# Designing an antibody Fv against bacterial IF-1

The target is bacterial translation initiation factor IF-1: MTEHELRTAKVVKNLPNQLFELELGGGKRVKAHLADEMKLKFTRLLPGEEVKVEISPYDPGRGRIISRL

The starting Fv has these heavy (HC) and light (LC) variable domains: VH: EVQLVESGGGVVQPGRSLRLSCAASGFTFSSYDMHWVRQAPGKGLEWVAVISDNGGQTYYADSVKGRFTISRDNSKSTLYLQMNNLRAEDTAVYYCARDGNYYDSGGFPSSLVFDYWGQGTLVTVSS VL: QSVLTQPPSVSAAPGQKVTISCSGSSSNIGSFSVSWYQQLPGTAPKLLIYDNNKRPSGIPDRFSGSKSGTSATLGITGLQTGDEADYYCGTEDANSVYEVFGGGTKLTVL

Predicted structure:
């Protein structure tokens, strides 16, 4: 297990495979899935909403959304 | 055994239509996103389209957007590609491919991994 | 031109080792894991390596993968005549919706 970078991001759109396209500061894009806790709450995210995302230490273009801000 | 079998390819004139099918067996079809990937003769691989496991989301390469429609019938375990207004540059072998849903050691989804492919069906668009 | 650059061809003798490179950018190989596909003549592609360096069941350990920065490498040791094929790298790109492939590398075993 490695420590994960946490970032604030804005939802751009939904993607297949239950992913979301997110925009970080500086216009960088990341593709992320919902963390299990958010899935259990049946979380729905709309374009423009802000989220907290964990960035993969292995593939920094991939993330996990842990909360709505 | 996972099997994907494409059919429906053939020779057609520009501007005409074809519908491709991909029959799936050996796995729970409704649990997987499915893709079409094509390969022009003597050329490399080109991603064409994806449809989500429940059919609710679709996306297309710019080269085919507006002309091709991906669909699926989960009750028949079949993937489709409707190809309208065909052009010479659409000439290719068309493969259906399964998105394997692999994960890395951190529990994040890996990049797209096409773990099973059909044998392909040839589409030739010529006058 | 492919977003991912591979040499058009490589060759080596049976029993030797070969490497095949795949060069990309920070938006693709630098951000996403890499897969490799083998396409034997007249056949469909077959998954060879996923997640940069992992082999699916049934792929022998003489096939290996690695990634450094914005480049990935497929290694094949103990070359056999049956390895003669086209090899493609593939990954996601942060600026595109889905998979991008390298242009392919023809391996000849002489």
């Amino acid at each position: 297990m490695t420590e994960h970078e946490l970032r604030t991001a804005k939802v751009v759109k939904n993607l297949p495979n239950q992913l979301f396209e997110l925009e970080l500061g500086g216009g960088k894009r990341v593709k992320a899935h919902l963390a299990d806790e958010m899935k259990l709450k049946f979380t729905r995210l709309l374009p423009g909403e802000e989220v907290k995302v964990e960035i993969s230490p292995y593939d920094p273009g991939r993330g996990r959304i842990i909360s709505r801000l | 055994e996972v099997q994907l079998v494409e059919s429906g390819g053939g020779v057609v004139q520009p501007g005409r239509s074809l519908r491709l099918s991909c029959a799936a067996s050996g796995f729970t079809f409704s649990s997987y996103d499915m893709h079409w990937v094509r390969q022009a003769p003597g050329k490399g691989l080109e991603w064409v389209a994806v449809i989500s496991d429940n059919g609710g989301q679709t996306y297309y390469a710019d080269s085919v957007k507006g002309r091709f429609t991906i669909s699926r019938d989960n009750s028949k375990s079949t993937l489709y590609l409707q190809m309208n207004n065909l052009r010479a540059e659409d000439t290719a072998v068309y493969y259906c491919a399964r998105d394997g849903n692999y994960y890395d050691s951190g529990g994040f989804p890996s990049s797209l991994v096409f773990d099973y492919w059909g044998q392909g069906t040839l589409v030739t668009v010529s006058s | 031109q492919s977003v991912l650059t591979q040499p058009p061809s490589v060759s080596a003798a049976p029993g030797q080792k070969v490497t095949i490179s795949c060069s990309g950018s920070s938006s693709n190989i630098g951000s996403f894991s890499v897969s490799w596909y083998q396409q034997l003549p007249g056949t469909a592609p077959k998954l060879l390596i996923y997640d940069n360096n992992k082999r699916p069941s049934g792929i022998p350990d003489r096939f290996s993968g690695s990634k450094s920065g914005t480049s990935a490498t497929l290694g094949i040791t103990g070359l056999q005549t049956g390895d003669e094929a086209d090899y493609y790298c593939g990954t996601e790109d942060a600026n595109s919706v889905y998979e991008v492939f390298g242009g392919g590398t023809k391996l000849t075993v002489l």

The site includes the target's Lys13–Leu19 stretch, the Arg29–His33 strand and the Glu54–Arg64 segment, whose loop carries Tyr58 and Asp59. Numbering runs sequentially along each chain. Binder residues are labelled HC or LC, and unlabelled residues belong to the target.

All structures and binding effects here come from computation, not measurement. Each candidate is built from, and compared with, the template: the best design so far.

## CDR-H3 and the surrounding loops

What does HC S105W/F108D, within CDR-H3, do?

Prediction: The candidate ranks worse. HC Ser105 only grazes Tyr58, but HC Phe108 lies against His4, Ile55, Ser56 and Arg62–Arg64. Aspartate cannot supply that broad nonpolar surface, a likely cost, although the bulky tryptophan may also interfere. No reliable pose emerges.

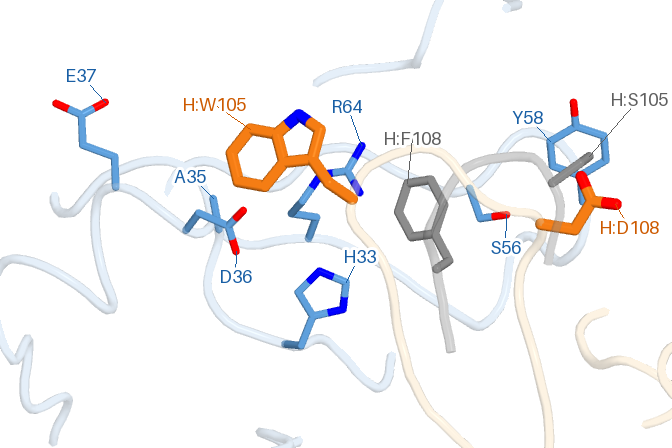
HC S105W/F108D is overlaid on the template's pose near Ser56, Tyr58 and Arg64, with old side chains gray, new ones orange and target residues blue. Only one of the repeated predictions is pictured each time, with dashes for its possible hydrogen bonds; the text goes by what most predictions agree on, which may be fewer bonds.

How does HC S110N in CDR-H3 fare alongside LC E92P in CDR-L3?

Prediction: The predicted effect is negative. In the template, the HC Ser110 backbone hydrogen-bonds to Arg62, while LC Glu92 forms salt bridges with Lys31 and Arg62. Proline removes that charge and constrains the loop, which could explain why the candidate cannot be placed with confidence.

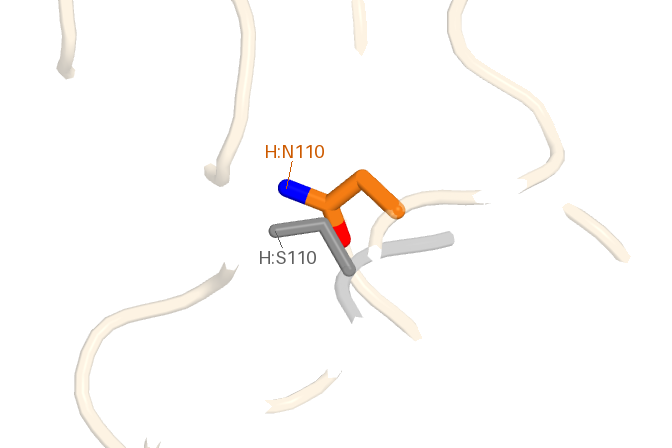
HC S110N is overlaid on the template's pose, with no target residue close enough to draw.

What follows from HC Y59F in CDR-H2 with LC A94I in CDR-L3?

Prediction: This pair ranks better and becomes the template. HC Phe59 gives up the tyrosine's hydrogen bond to the Asn14 backbone but packs along Asn14, Leu15 and Pro16. LC Ile94 covers Arg29, Val30 and Lys31, where alanine merely brushed Arg29. The added nonpolar contact plausibly outweighs the hydrogen bonds lost, including one from HC Asp33 to Asn17.

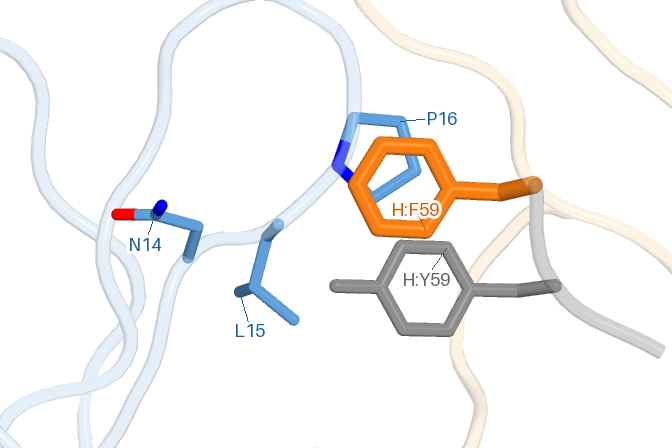
HC Y59F is shown beside Asn14, Leu15 and Pro16.

What about HC F108V in CDR-H3 with LC S31D in CDR-L1?

Prediction: It ranks far worse, with no dependable pose. Valine is hydrophobic but probably too short to span Glu54–Ser56 and Arg62–Arg64 as HC Phe108 does. LC Ser31 pairs backbone to backbone with Gly61, and aspartate there could bring unwelcome charge toward Asp59.

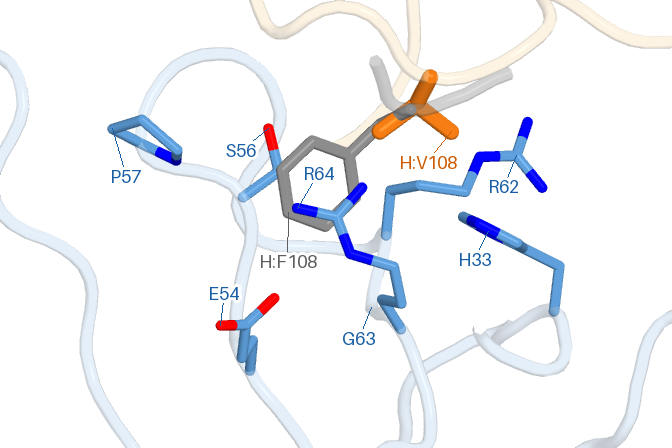
HC F108V is overlaid on the template's pose among Glu54, Ser56, Arg62 and Arg64.

How does HC F59K/P109H with LC S31A, spanning CDR-H2, CDR-H3 and CDR-L1, compare?

Prediction: The predicted effect is strongly negative. Lysine replaces the ring lying on Asn14–Pro16, histidine replaces a rigid proline resting on His33 and Arg62, and alanine alters the residue paired with Gly61. The pose is uncertain, and the blame cannot be divided.

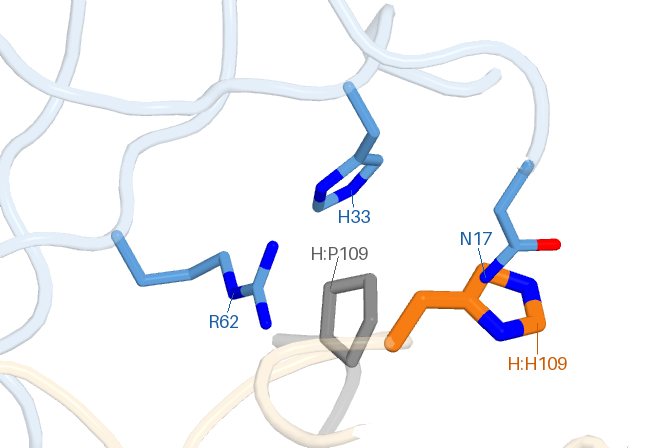
HC P109H is overlaid on the template's pose near Asn17, His33 and Arg62.

## The Tyr58–Asp59 loop and Asn17

What happens with HC G106L/S111T, both in CDR-H3?

Prediction: The candidate ranks better and is carried forward. HC Leu106 keeps glycine's backbone hydrogen bond to Arg64 and adds packing against Pro57 and Tyr58, rings well suited to a hydrophobic partner. HC Asp104 also settles against Tyr58. HC Thr111, like the serine, hardly reaches Arg62, so leucine seems the likelier contributor.

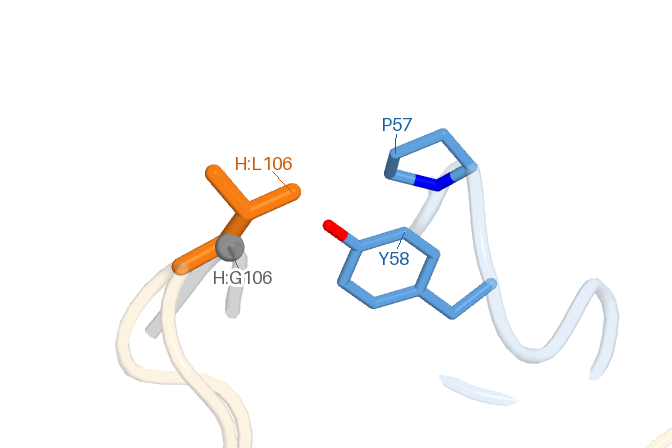
HC G106L is shown with Pro57 and Tyr58.

How do the CDR-H3 substitutions HC D99H/D104R/L112H fare?

Prediction: Their predicted effect is positive, and they join the template. HC Arg104 retains the packing on Tyr58 and adds a salt bridge to Asp59, complementing a charge that aspartate would repel. HC His99 packs against and hydrogen-bonds to Asn17, where its predecessor had no lasting contact. HC His112 remains peripheral. Nearby, HC Phe108 takes over the Pro57 and Tyr58 contacts from HC Leu106.

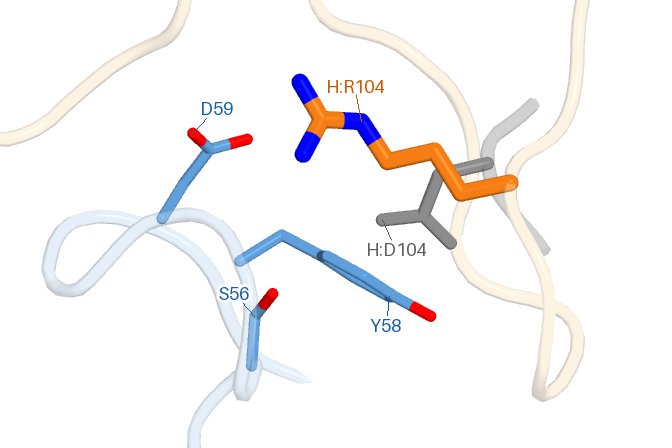
HC D104R is shown near Ser56, Tyr58 and Asp59.

What does HC L106W in CDR-H3 do together with LC Y98R in CDR-L3?

Prediction: The pair ranks far worse. HC Trp106 preserves the backbone bond to Arg64 and even reaches His4. LC Arg98, however, makes no stable contact, whereas the tyrosine rested on Pro16. Aromatic rings pack well against proline, so this loss is a plausible cause.

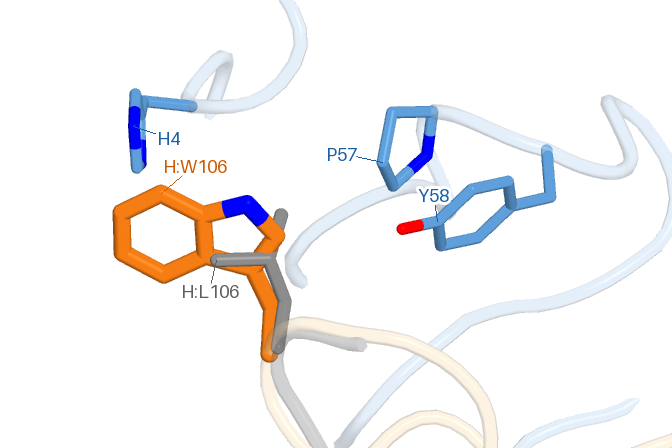
HC L106W is shown with His4, Pro57 and Tyr58.

What results from HC D33T/S105M with LC S31L, in CDR-H1, CDR-H3 and CDR-L1?

Prediction: A large negative effect is predicted, and the pose is unresolved. HC Asp33 only skims Asn17 in this template, but HC Ser105 hydrogen-bonds to Tyr58 through both backbone and side chain. Methionine lacks the hydroxyl, and leucine may crowd the close approach of LC Ser31 to Gly61.

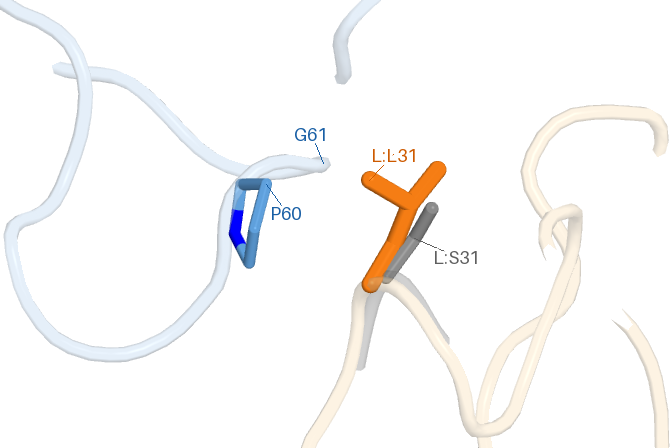
LC S31L is overlaid on the template's pose beside Pro60 and Gly61.

## The strands around Pro16 and Lys31

How does HC D53S in CDR-H2 with LC I94P in CDR-L3 compare?

Prediction: This candidate ranks far worse. HC Ser53 loses only a faint contact with Gln18, while LC Pro94 abandons the packing along Arg29–Lys31. HC His99 also lets go of Asn17, and HC Phe59 of Asn14, suggesting that the disturbance spreads beyond the substituted positions.

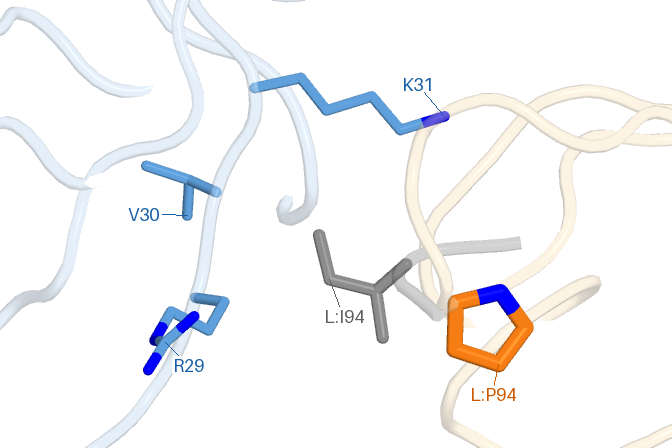
LC I94P is shown beside Arg29, Val30 and Lys31.

What about HC F59T/F108S, in CDR-H2 and CDR-H3?

Prediction: The predicted effect is strongly negative. Small polar side chains replace the ring on Asn14–Pro16 and the ring against His33, Glu54, Ser56–Tyr58 and Arg64. No trustworthy pose remains, consistent with losing so much packing surface.

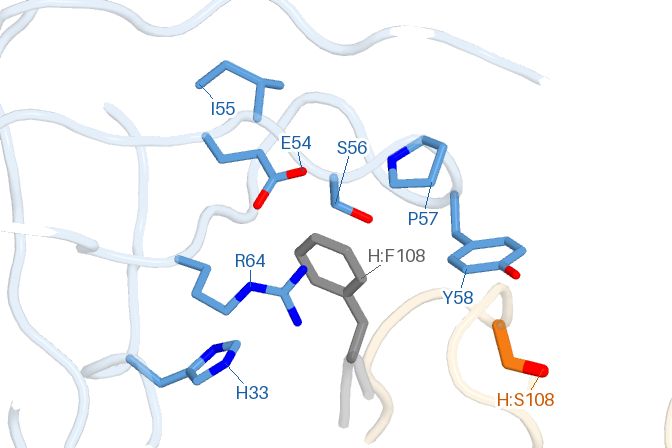
HC F108S is overlaid on the template's pose near His33, Glu54, Tyr58 and Arg64.

What follows from HC V113L in CDR-H3 with LC V97D in CDR-L3?

Prediction: The combination ranks better and becomes the template. LC Asp97 keeps valine's contact with Pro16, adds Leu15 and forms a salt bridge with Lys13. That charge pairing probably helps. Neither residue at HC 113 steadily touches the target, so any contribution there would be indirect.

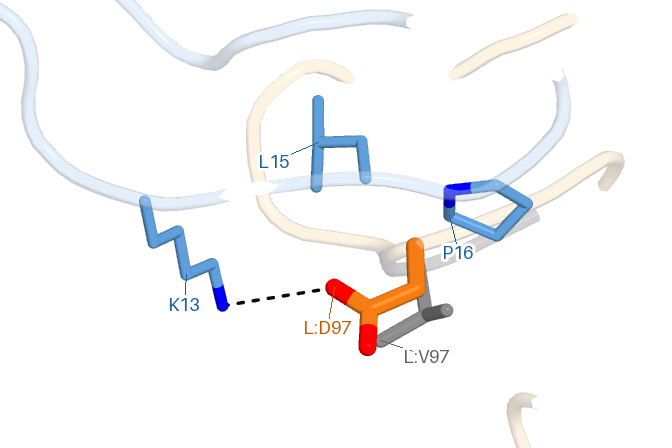
LC V97D is shown with Lys13, Leu15 and Pro16.

## Around Asp59 and Arg62

How does HC T111H in CDR-H3 fare with LC E92Y in CDR-L3?

Prediction: It ranks far worse and has no convincing pose. HC Thr111 makes only glancing contact with Asp59 and Arg62, but LC Glu92 bridges Lys31 and Arg62. Tyrosine, like the earlier proline, cannot balance those positive charges. Histidine may add crowding.

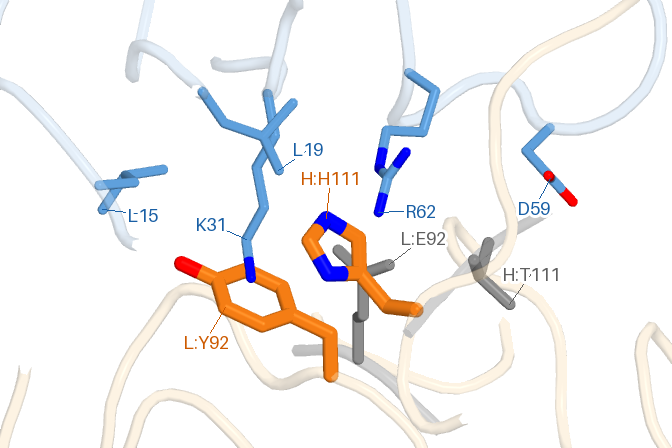
HC T111H and LC E92Y are overlaid on the template's pose near Lys31, Asp59 and Arg62.

What does HC Q57R/R104P, in CDR-H2 and CDR-H3, do?

Prediction: The predicted effect is large and negative. HC Arg57 packs against Asn14, which glutamine only brushed, but HC Pro104 loses both Tyr58 and the Asp59 salt bridge. The pose shifts, and HC Ser105 no longer bonds to Tyr58, suggesting that the arginine at HC 104 helps position its neighbour.

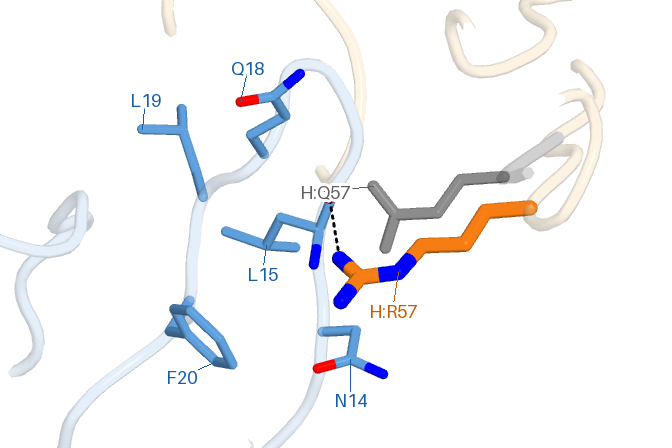
HC Q57R is shown near Asn14, Leu15 and Gln18.

What happens with HC R104L/F108R in CDR-H3?

Prediction: The candidate ranks far worse. HC Leu104 holds neither Tyr58 nor Asp59. HC Arg108 barely reaches Asp59 and forfeits the ring's broad packing. Hydrogen bonds from HC Ser105 and HC Leu106 also disappear, and a new one from HC Thr111 to Arg62 apparently cannot compensate.

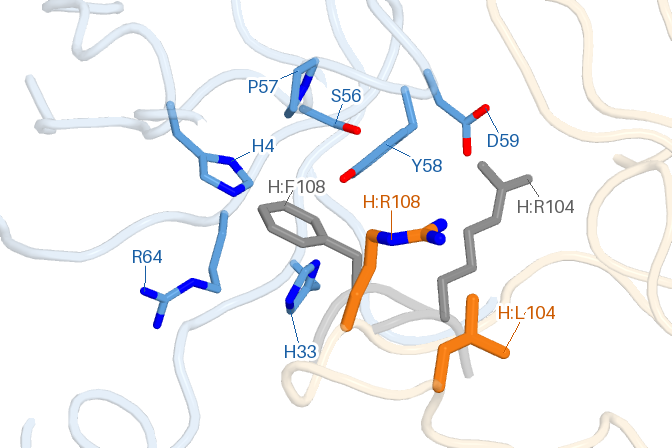
HC R104L/F108R is shown near Pro57, Tyr58, Asp59 and Arg64.

How does HC D53L/H112V, in CDR-H2 and CDR-H3, compare?

Prediction: This pair ranks worse. HC Leu53, like aspartate, scarcely touches Gln18. In the current template, HC His112 packs against Asn17 and hydrogen-bonds to Arg62. Valine is shorter and lacks a polar side chain, so it only grazes them, probably explaining the decline.

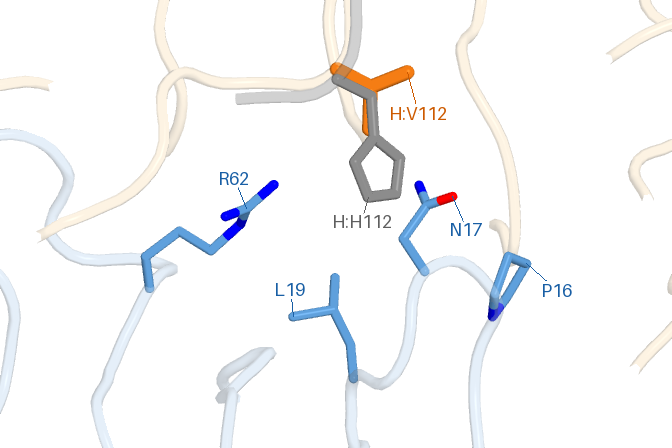
HC H112V is shown with Pro16, Asn17, Leu19 and Arg62.

## The whole interface

The best design carries HC Y59F/D99H/D104R/G106L/S111T/L112H/V113L and LC A94I/V97D. It ranks far better than the start, and its interface is predicted with confidence.

Its sequence is: VH: EVQLVESGGGVVQPGRSLRLSCAASGFTFSSYDMHWVRQAPGKGLEWVAVISDNGGQTFYADSVKGRFTISRDNSKSTLYLQMNNLRAEDTAVYYCARHGNYYRSLGFPSTHLFDYWGQGTLVTVSS VL: QSVLTQPPSVSAAPGQKVTISCSGSSSNIGSFSVSWYQQLPGTAPKLLIYDNNKRPSGIPDRFSGSKSGTSATLGITGLQTGDEADYYCGTEDINSDYEVFGGGTKLTVL

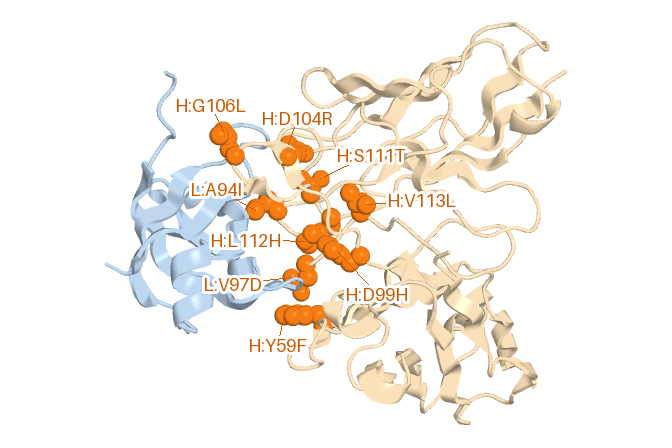
The final complex shows the target in pale blue, the binder in pale orange and side chains that differ from the start as orange spheres.

What does IF-1 want from a binder? Because substitutions came in groups, each preference is an inference. The predictions favor aromatic rings at HC 108, against Glu54, Ser56–Tyr58 and Arg64, and at HC 59 and LC 98, against Pro16. They also favor isoleucine at LC 94 along Arg29–Lys31, and retaining HC Pro109 against His33.

Around this packing, they favor complementary charges: HC Arg104 for Asp59, LC Glu92 for Lys31 and Arg62, and LC Asp97 for Lys13. Hydrogen-bonding side chains suit HC 99 and HC 112 (histidines facing Asn17 and Arg62) and HC 105 (serine facing Tyr58). Serine is also the safest choice at LC 31, beside Gly61.

The changes to avoid are those that recur in candidates with worse predicted binding: replacing the aromatic rings with small or charged residues, removing the charges at HC Arg104 or LC Glu92, and introducing proline at contact positions in CDR-H3 or CDR-L3.